The target is the Inhibitor I9 domain of the subtilisin-like protease Glyma18g48580 from Glycine max.

Target sequence: YIVYMGAHSHGPSPTSADLELATDSHYDLLGSIFGSREKAKEAIIYSYNRHINGFAALLEEEEAADIAKNPNVVSVFLSKEHKLH

Starting binder sequence: SRRLRGLRSYLSSMRSRLRVLEKGDVSAKIKAQIAATIEANTKFIEDVNYEIGRVDAAAGNMSEALRAELEADYQDMLINASVLQIAFEQLENN

Computed backbone of the complex, before any changes:
Amino acid sequence: YIVYMGAHSHGPSPTSADLELATDSHYDLLGSIFGSREKAKEAIIYSYNRHINGFAALLEEEEAADIAKNPNVVSVFLSKEHKLH
Amino acid sequence: SRRLRGLRSYLSSMRSRLRVLEKGDVSAKIKAQIAATIEANTKFIEDVNYEIGRVDAAAGNMSEALRAELEADYQDMLINASVLQIAFEQLENN
């Protein structure tokens, strides 16, 4: 799944600290769903933190539905591109 | 900077189409998602403009290090833009 959270909150030339704060916020958000920040880190495939805010994660359908209720989440998409035949 | 100008045009076009969708008769939830995506496009366009300014300031005298950095930044931009494209497609298909 892709968790789309909208605009990034830093300037056009982010520092390493800016990017780390964004990624840490993704871990914290998903950790609240799993009850474990460590499980969140294992599930996150990629953090979108330079030009948008969001992340790609290995989620079950129920977990994706729960995270879609978070006020900071704009939308949740299925991240695997299934080539439609 | 030709690729950056192309990307800026792409993002600007998406933002304009989102503004049209926002004026339509859509639910408050969809309207909020459109507004959030317009803001994301605006911030992204600012990022692209910043990079264009760096390329223009180099005036064709880029070091290989700067060129590699800009190429990596452009690839990150493409990855991030793909998420906005998906978001736009879902809102357009409302």

All structures and binding outcomes described here come from a predictive model, not from measurement.

The first trial combines L84F, A87L and Q90G in the binder's third helix. L84 packs against target Y4 and I52, A87 against target Y4 and F77, and Q90 against F77. The variant scores far below the starting design, which remains the parent sequence, and the model finds no reliable placement for it. Larger side chains at 84 and 87 may crowd Y4, and glycine may loosen the helix, but these effects cannot be separated.

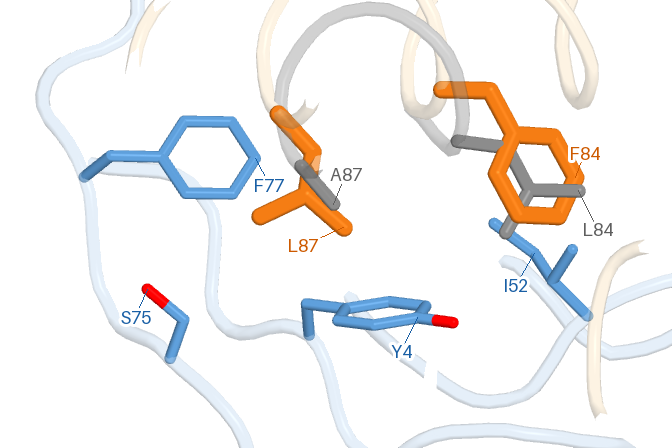
Binder mutations L84F and A87L near target Y4, I52 and F77, with old side chains in gray, new ones in orange and target residues in blue. Dashes in these pictures mark polar contacts in a single prediction; some don't hold up in repeat predictions, and the text doesn't count them.

Trial 2 makes the mutation F44Y in the second helix, where the phenylalanine rests on target H51 and I52. The calculation disfavors the change. Tyrosine reaches the same residues, while binder V83 loses touch with target Y4. The added hydroxyl finds no hydrogen-bond partner on the target, so it may be an uncompensated polar group in a close-packed spot.

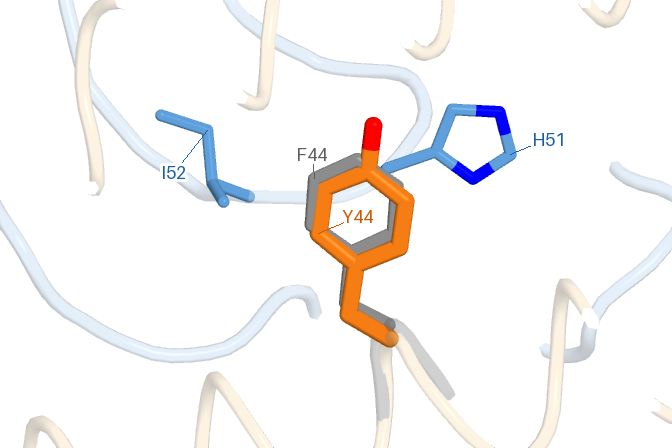
Binder mutation F44Y with target H51 and I52.

In trial 3, F44L replaces the same ring on target H51 and I52 with a branched aliphatic group. This is predicted to impair binding. Leucine keeps H51 but no longer reaches I52. Taken with the tyrosine result, this suggests that the site suits a flat, wholly nonpolar side chain of phenylalanine's size.

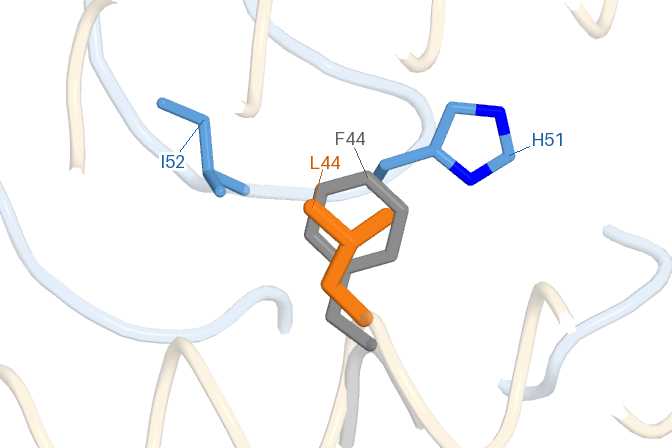
Binder mutation F44L with target H51 and I52.

Trial 4 joins A36M, K43L and M77H. In the parent sequence, A36 lies against target V74, K43 along target A7 and H8, and M77 on target H51. The set is predicted to destabilize the complex severely, and no dependable binding mode emerges. Methionine may be too bulky for the space an alanine fills, although either of the other mutations could be responsible.

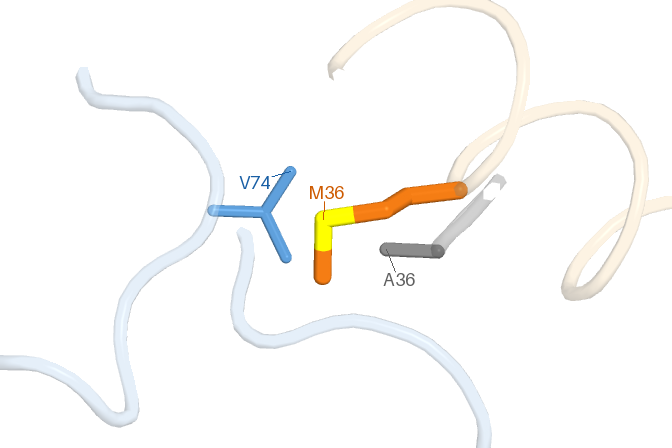
Binder mutation A36M beside target V74.

Trial 5 introduces I86R at a third-helix position that leans on target F77. The variant scores level with the parent sequence and is not retained. Arginine still covers F77, probably with its aliphatic stem, and adds hydrogen bonds to the backbone of target L78 and S79, while binder V83 loses its contact with target Y4. The new bonds may only repay the cost of ordering and desolvating a long, charged side chain.

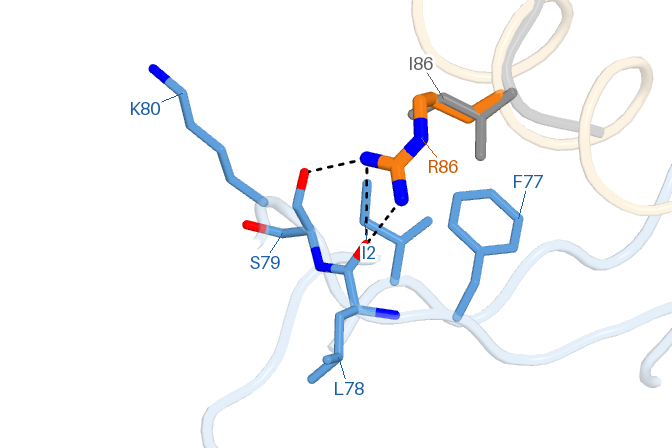
Binder mutation I86R near target F77, L78 and S79.

The mutation in trial 6 is N80K. This third-helix asparagine packs on target H51 and I52 and hydrogen-bonds to their backbone. Lysine is disfavored by the calculation. It extends to target Y46 and Y48 and bonds to the backbone of R50, but the original hydrogen bonds disappear. Binder D76 also loses its packing and salt bridge with target R50, and binder I79 parts from Y48. A long cation apparently disturbs its neighbors where a compact amide fits neatly.

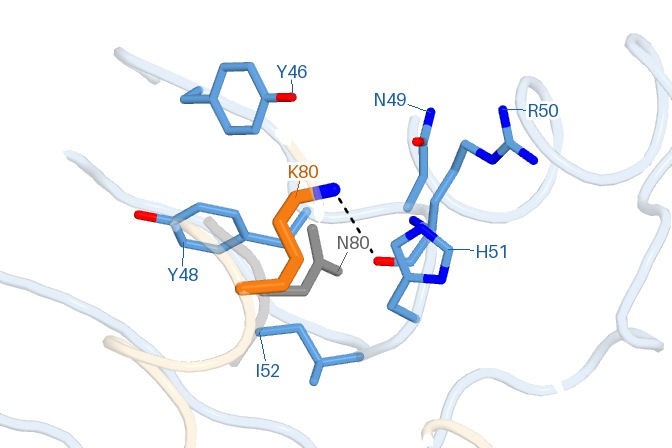
Binder mutation N80K among target Y46, Y48, R50, H51 and I52.

Trial 7 tests K43V, F44H and M77T together. K43 touches target A7 and H8, F44 touches target H51 and I52, and M77 also meets H51. The design scores far below the parent sequence, with no trustworthy docked structure. Plausibly the more polar residues at 44 and 77 strip nonpolar cover from H51, and valine and threonine, both branched at the beta carbon, also suit helices poorly.

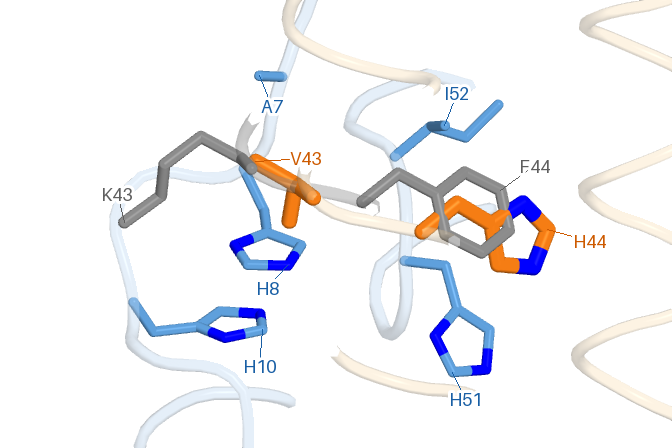
Binder mutations K43V and F44H near target A7, H8, H51 and I52.

Trial 8 pairs N80E, at the asparagine bonded to the backbone of target H51 and I52, with Q90R, at the glutamine resting on target F77. Predicted binding is essentially unchanged, and the parent sequence stands. Glutamate preserves the backbone bonds and also touches target Y48, while arginine stays on F77. Elsewhere, binder V83 loses target Y4 and binder A87 loses F77. Both mutations may be tolerated, or one may offset the other.

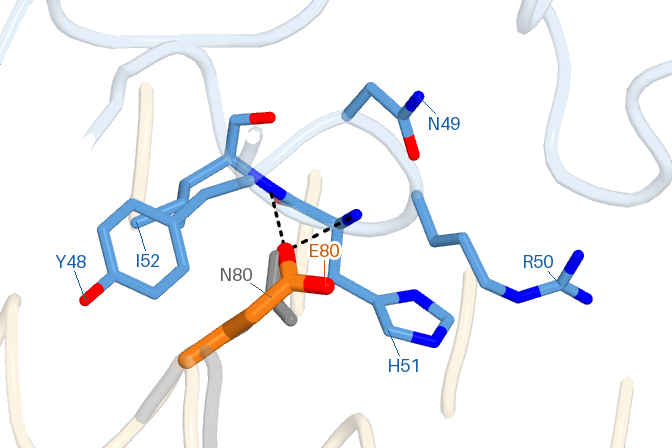
Binder mutation N80E with target Y48, R50, H51 and I52.

In trial 9, E39D shortens a second-helix side chain that only grazes target A7. The calculation shows no preference, so E39 stays. Aspartate is just as marginal a neighbor of A7, and swapping one acid for another probably matters little at the rim of the interface.

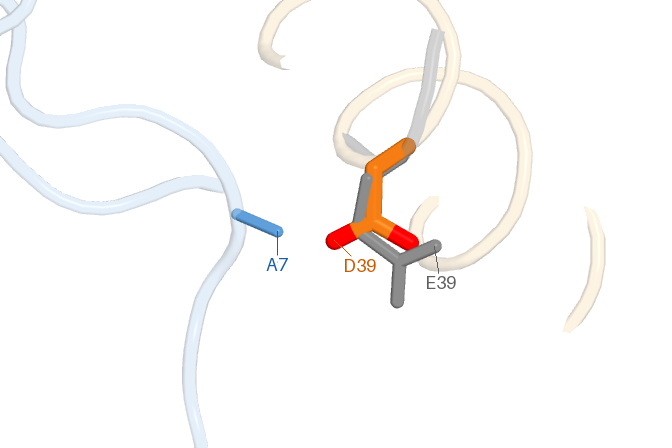
Binder mutation E39D near target A7.

Trial 10 combines E39T, at that glancing contact with target A7, and M77R, where methionine packs on target H51. The pair is predicted to destabilize the complex. Threonine still only brushes A7 and arginine still lies on H51, so the contacts offer no explanation. An added positive charge near target R50 and H51 is one possible cause, and a helix weakened by threonine is another.

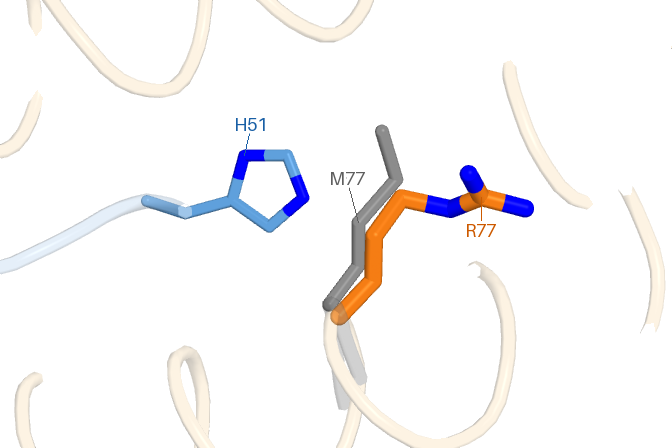
Binder mutation M77R against target H51.

Trial 11 makes Q90I near the end of the third helix, where glutamine lies on target F77. The variant scores about the same as the parent sequence and is set aside. Isoleucine takes over the contact, as arginine did earlier. The ring of F77 seems content with a few aliphatic carbons here, and greater hydrophobicity brings no evident reward.

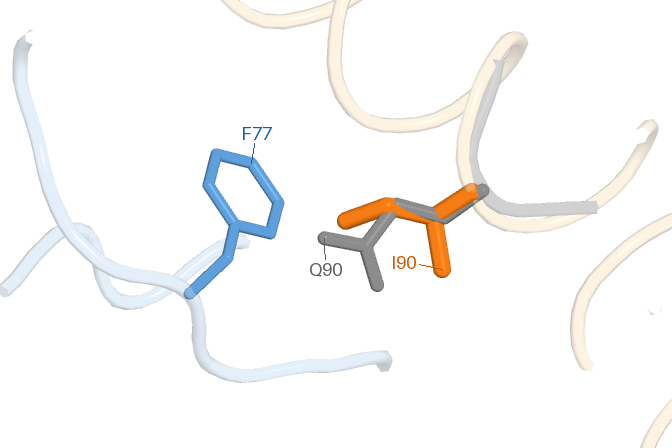
Binder mutation Q90I against target F77.

Trial 12 brings together D47N, D73W and A87M. D47 hydrogen-bonds to target H8 and H51 and packs against them and P12. D73 forms a salt bridge with target R50, and A87 sits on target Y4 and F77. The combination is predicted to impair binding greatly, leaving the binder without a well-defined position. It removes carboxylates from the histidines and the arginine while enlarging a small packing residue, and any of these changes could be costly.

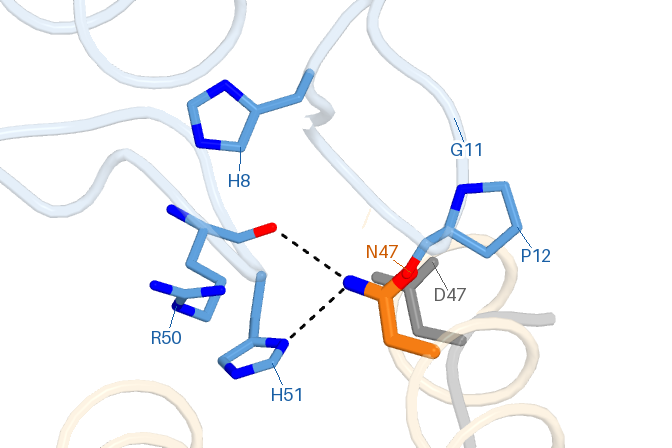
Binder mutation D47N near target H8, P12 and H51.

In trial 13, D76E lengthens a third-helix residue that packs on target R50 and forms a salt bridge with it. The mutation is predicted to improve binding and enters the parent sequence. Glutamate still packs on R50 but exchanges the salt bridge for a hydrogen bond to target Y46. The new bond may help, as may glutamate's greater helix propensity, but the salt bridge appears dispensable.

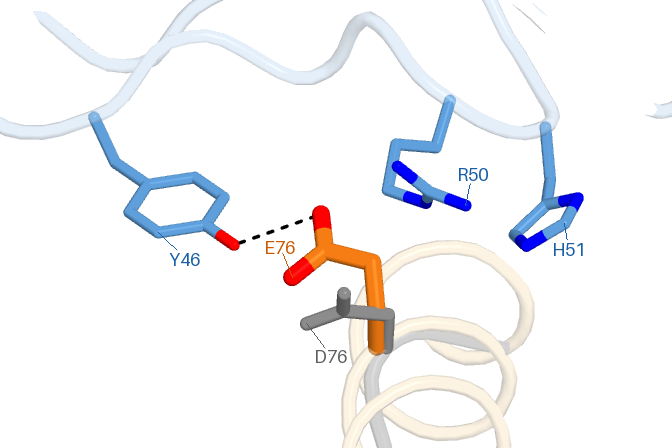
Binder mutation D76E with target Y46, R50 and H51.

Trial 14 applies I79V to a third-helix residue lying across target Y46 and Y48. The result scores on a par with the parent sequence, which keeps its isoleucine. Valine reaches both tyrosines, suggesting that the branched nonpolar core of the side chain supplies the useful packing and the extra carbon adds little.

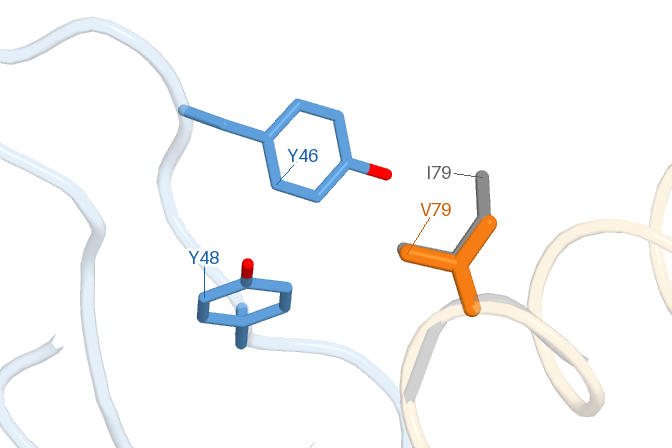
Binder mutation I79V against target Y46 and Y48.

Trial 15 combines E39D, F44Y and the reversion E76D. In the current parent sequence, E39 skims target A7, F44 packs on target H51 but not I52, and E76 bonds to target Y46 while resting on R50. The calculation strongly disfavors the variant. D39 remains peripheral, Y44 touches both H51 and I52, and D76 regains the salt bridge to R50 at the expense of the Y46 bond. Tyrosine at 44 and aspartate at 76 each fared worse in single comparisons, so their penalties probably accumulate.

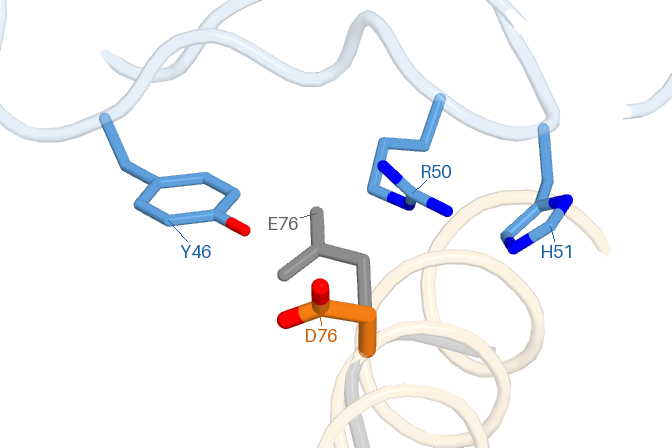
Binder mutation E76D with target Y46, R50 and H51.

Trial 16 pairs E76T with N94Q. E76 contacts target Y46 and R50, whereas N94, at the binder's C-terminus, has no persistent contact with the target. The variant scores above the parent sequence, and both mutations are carried forward. Threonine packs on R50 without bonding to Y46, and Q94 remains unengaged. The gain cannot be assigned to either mutation, but position 76 evidently needs neither a negative charge nor the Y46 bond. Packing on R50 is what all the residues tried there share.

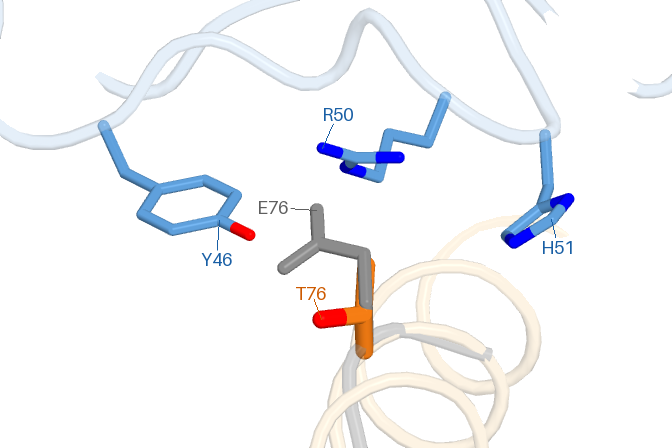
Binder mutation E76T with target Y46, R50 and H51.

Trial 17 makes N80E alone, replacing the asparagine that bonds to the backbone of target H51 and I52. It is predicted to destabilize the complex, and N80 is kept. Glutamate holds those bonds, adds one to the backbone of target R50, and packs on Y48 and R50 as well. Binder T37 gains packing on target Y4, and binder F44 on I52. The richer contacts do not account for the loss, though burying a charge may cost more than they return. The earlier neutral result for N80E came with Q90R and a different parent sequence.

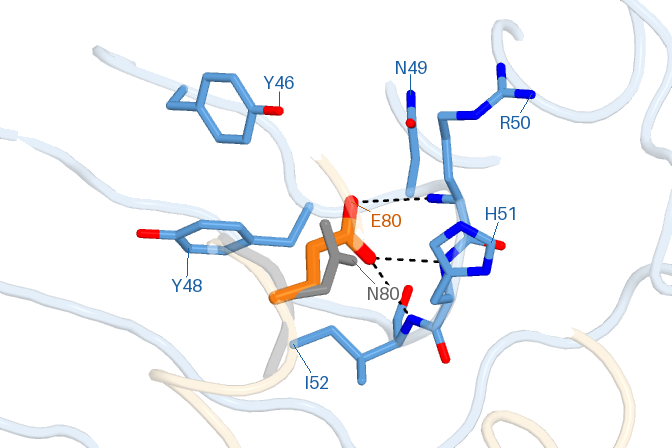
Binder mutation N80E among target Y48, R50, H51 and I52.

Trial 18 introduces L4P in the first helix and Q85R and E89Q in the third. None of the original residues has a lasting contact with the target. The set is predicted to improve binding substantially and becomes the parent sequence. The new residues make no lasting contact either, but binder K43 gains a hydrogen bond to the backbone of target H10, and binder F44 again packs on target I52. The effect is presumably indirect, perhaps through helix positioning or a more positive charge facing a net acidic target, and no single mutation can be credited.

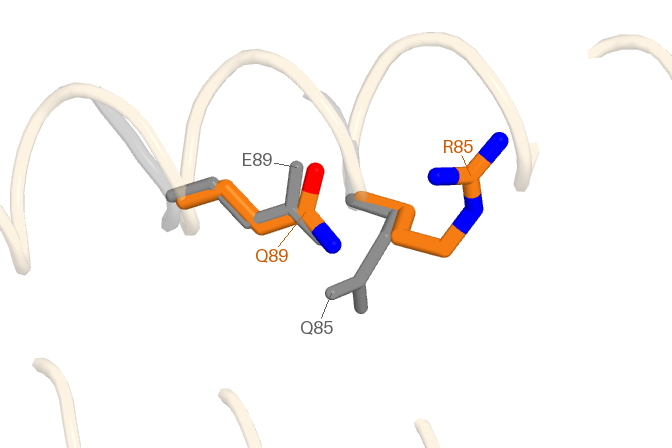
Binder mutations Q85R and E89Q, with no target residue near enough to be drawn.

The best design overall carries L4P, D76T, Q85R, E89Q and N94Q. It scores far above the starting design, and its interface is modelled with confidence.

Final binder sequence: SRRPRGLRSYLSSMRSRLRVLEKGDVSAKIKAQIAATIEANTKFIEDVNYEIGRVDAAAGNMSEALRAELEADYQTMLINASVLRIAFQQLENQ

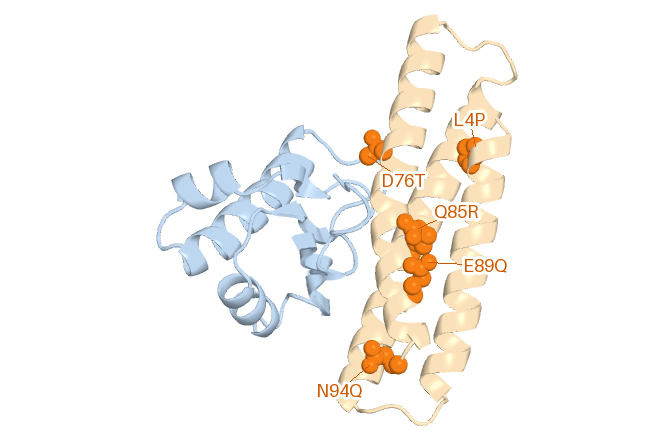
The whole final complex, with the target in pale blue, the binder in pale orange and the side chains that differ from the start as orange spheres.

The predictions favor a binder that lays two helices across the target's strands and adjoining loops. Around target H51 and I52, they prefer phenylalanine at binder position 44 to tyrosine or leucine, and a compact, neutral asparagine at 80, bonded to the target backbone, to lysine or glutamate. The best design also keeps M77 on target H51, D47 bonded to target H8 and H51, and K43 and Y50 along the target loop from A7 to S13, although none of these was varied alone.

On the strands, the favored design presents nonpolar V83, L84 and A87 to the patch formed by target I2, Y4, Y48, I52 and F77. Binder T37 bonds to target Y4 and Q33 to the backbone of V74, while the small A36 and A40 sit close against the target. Enlarging 36, 84 or 87 is best treated with caution, since every combination that did so was strongly disfavored.

The remaining positions are more permissive. Isoleucine or valine serves at 79 against target Y46 and Y48, and either nonpolar or long polar side chains can cover target F77 from 86 and 90. At 76, the calculation favors designs with glutamate or threonine packed on target R50 over those with a salt-bridging aspartate. Extra polar contacts are not reliably rewarded, and the largest predicted gain comes from keeping the central contacts intact while changing residues outside the interface.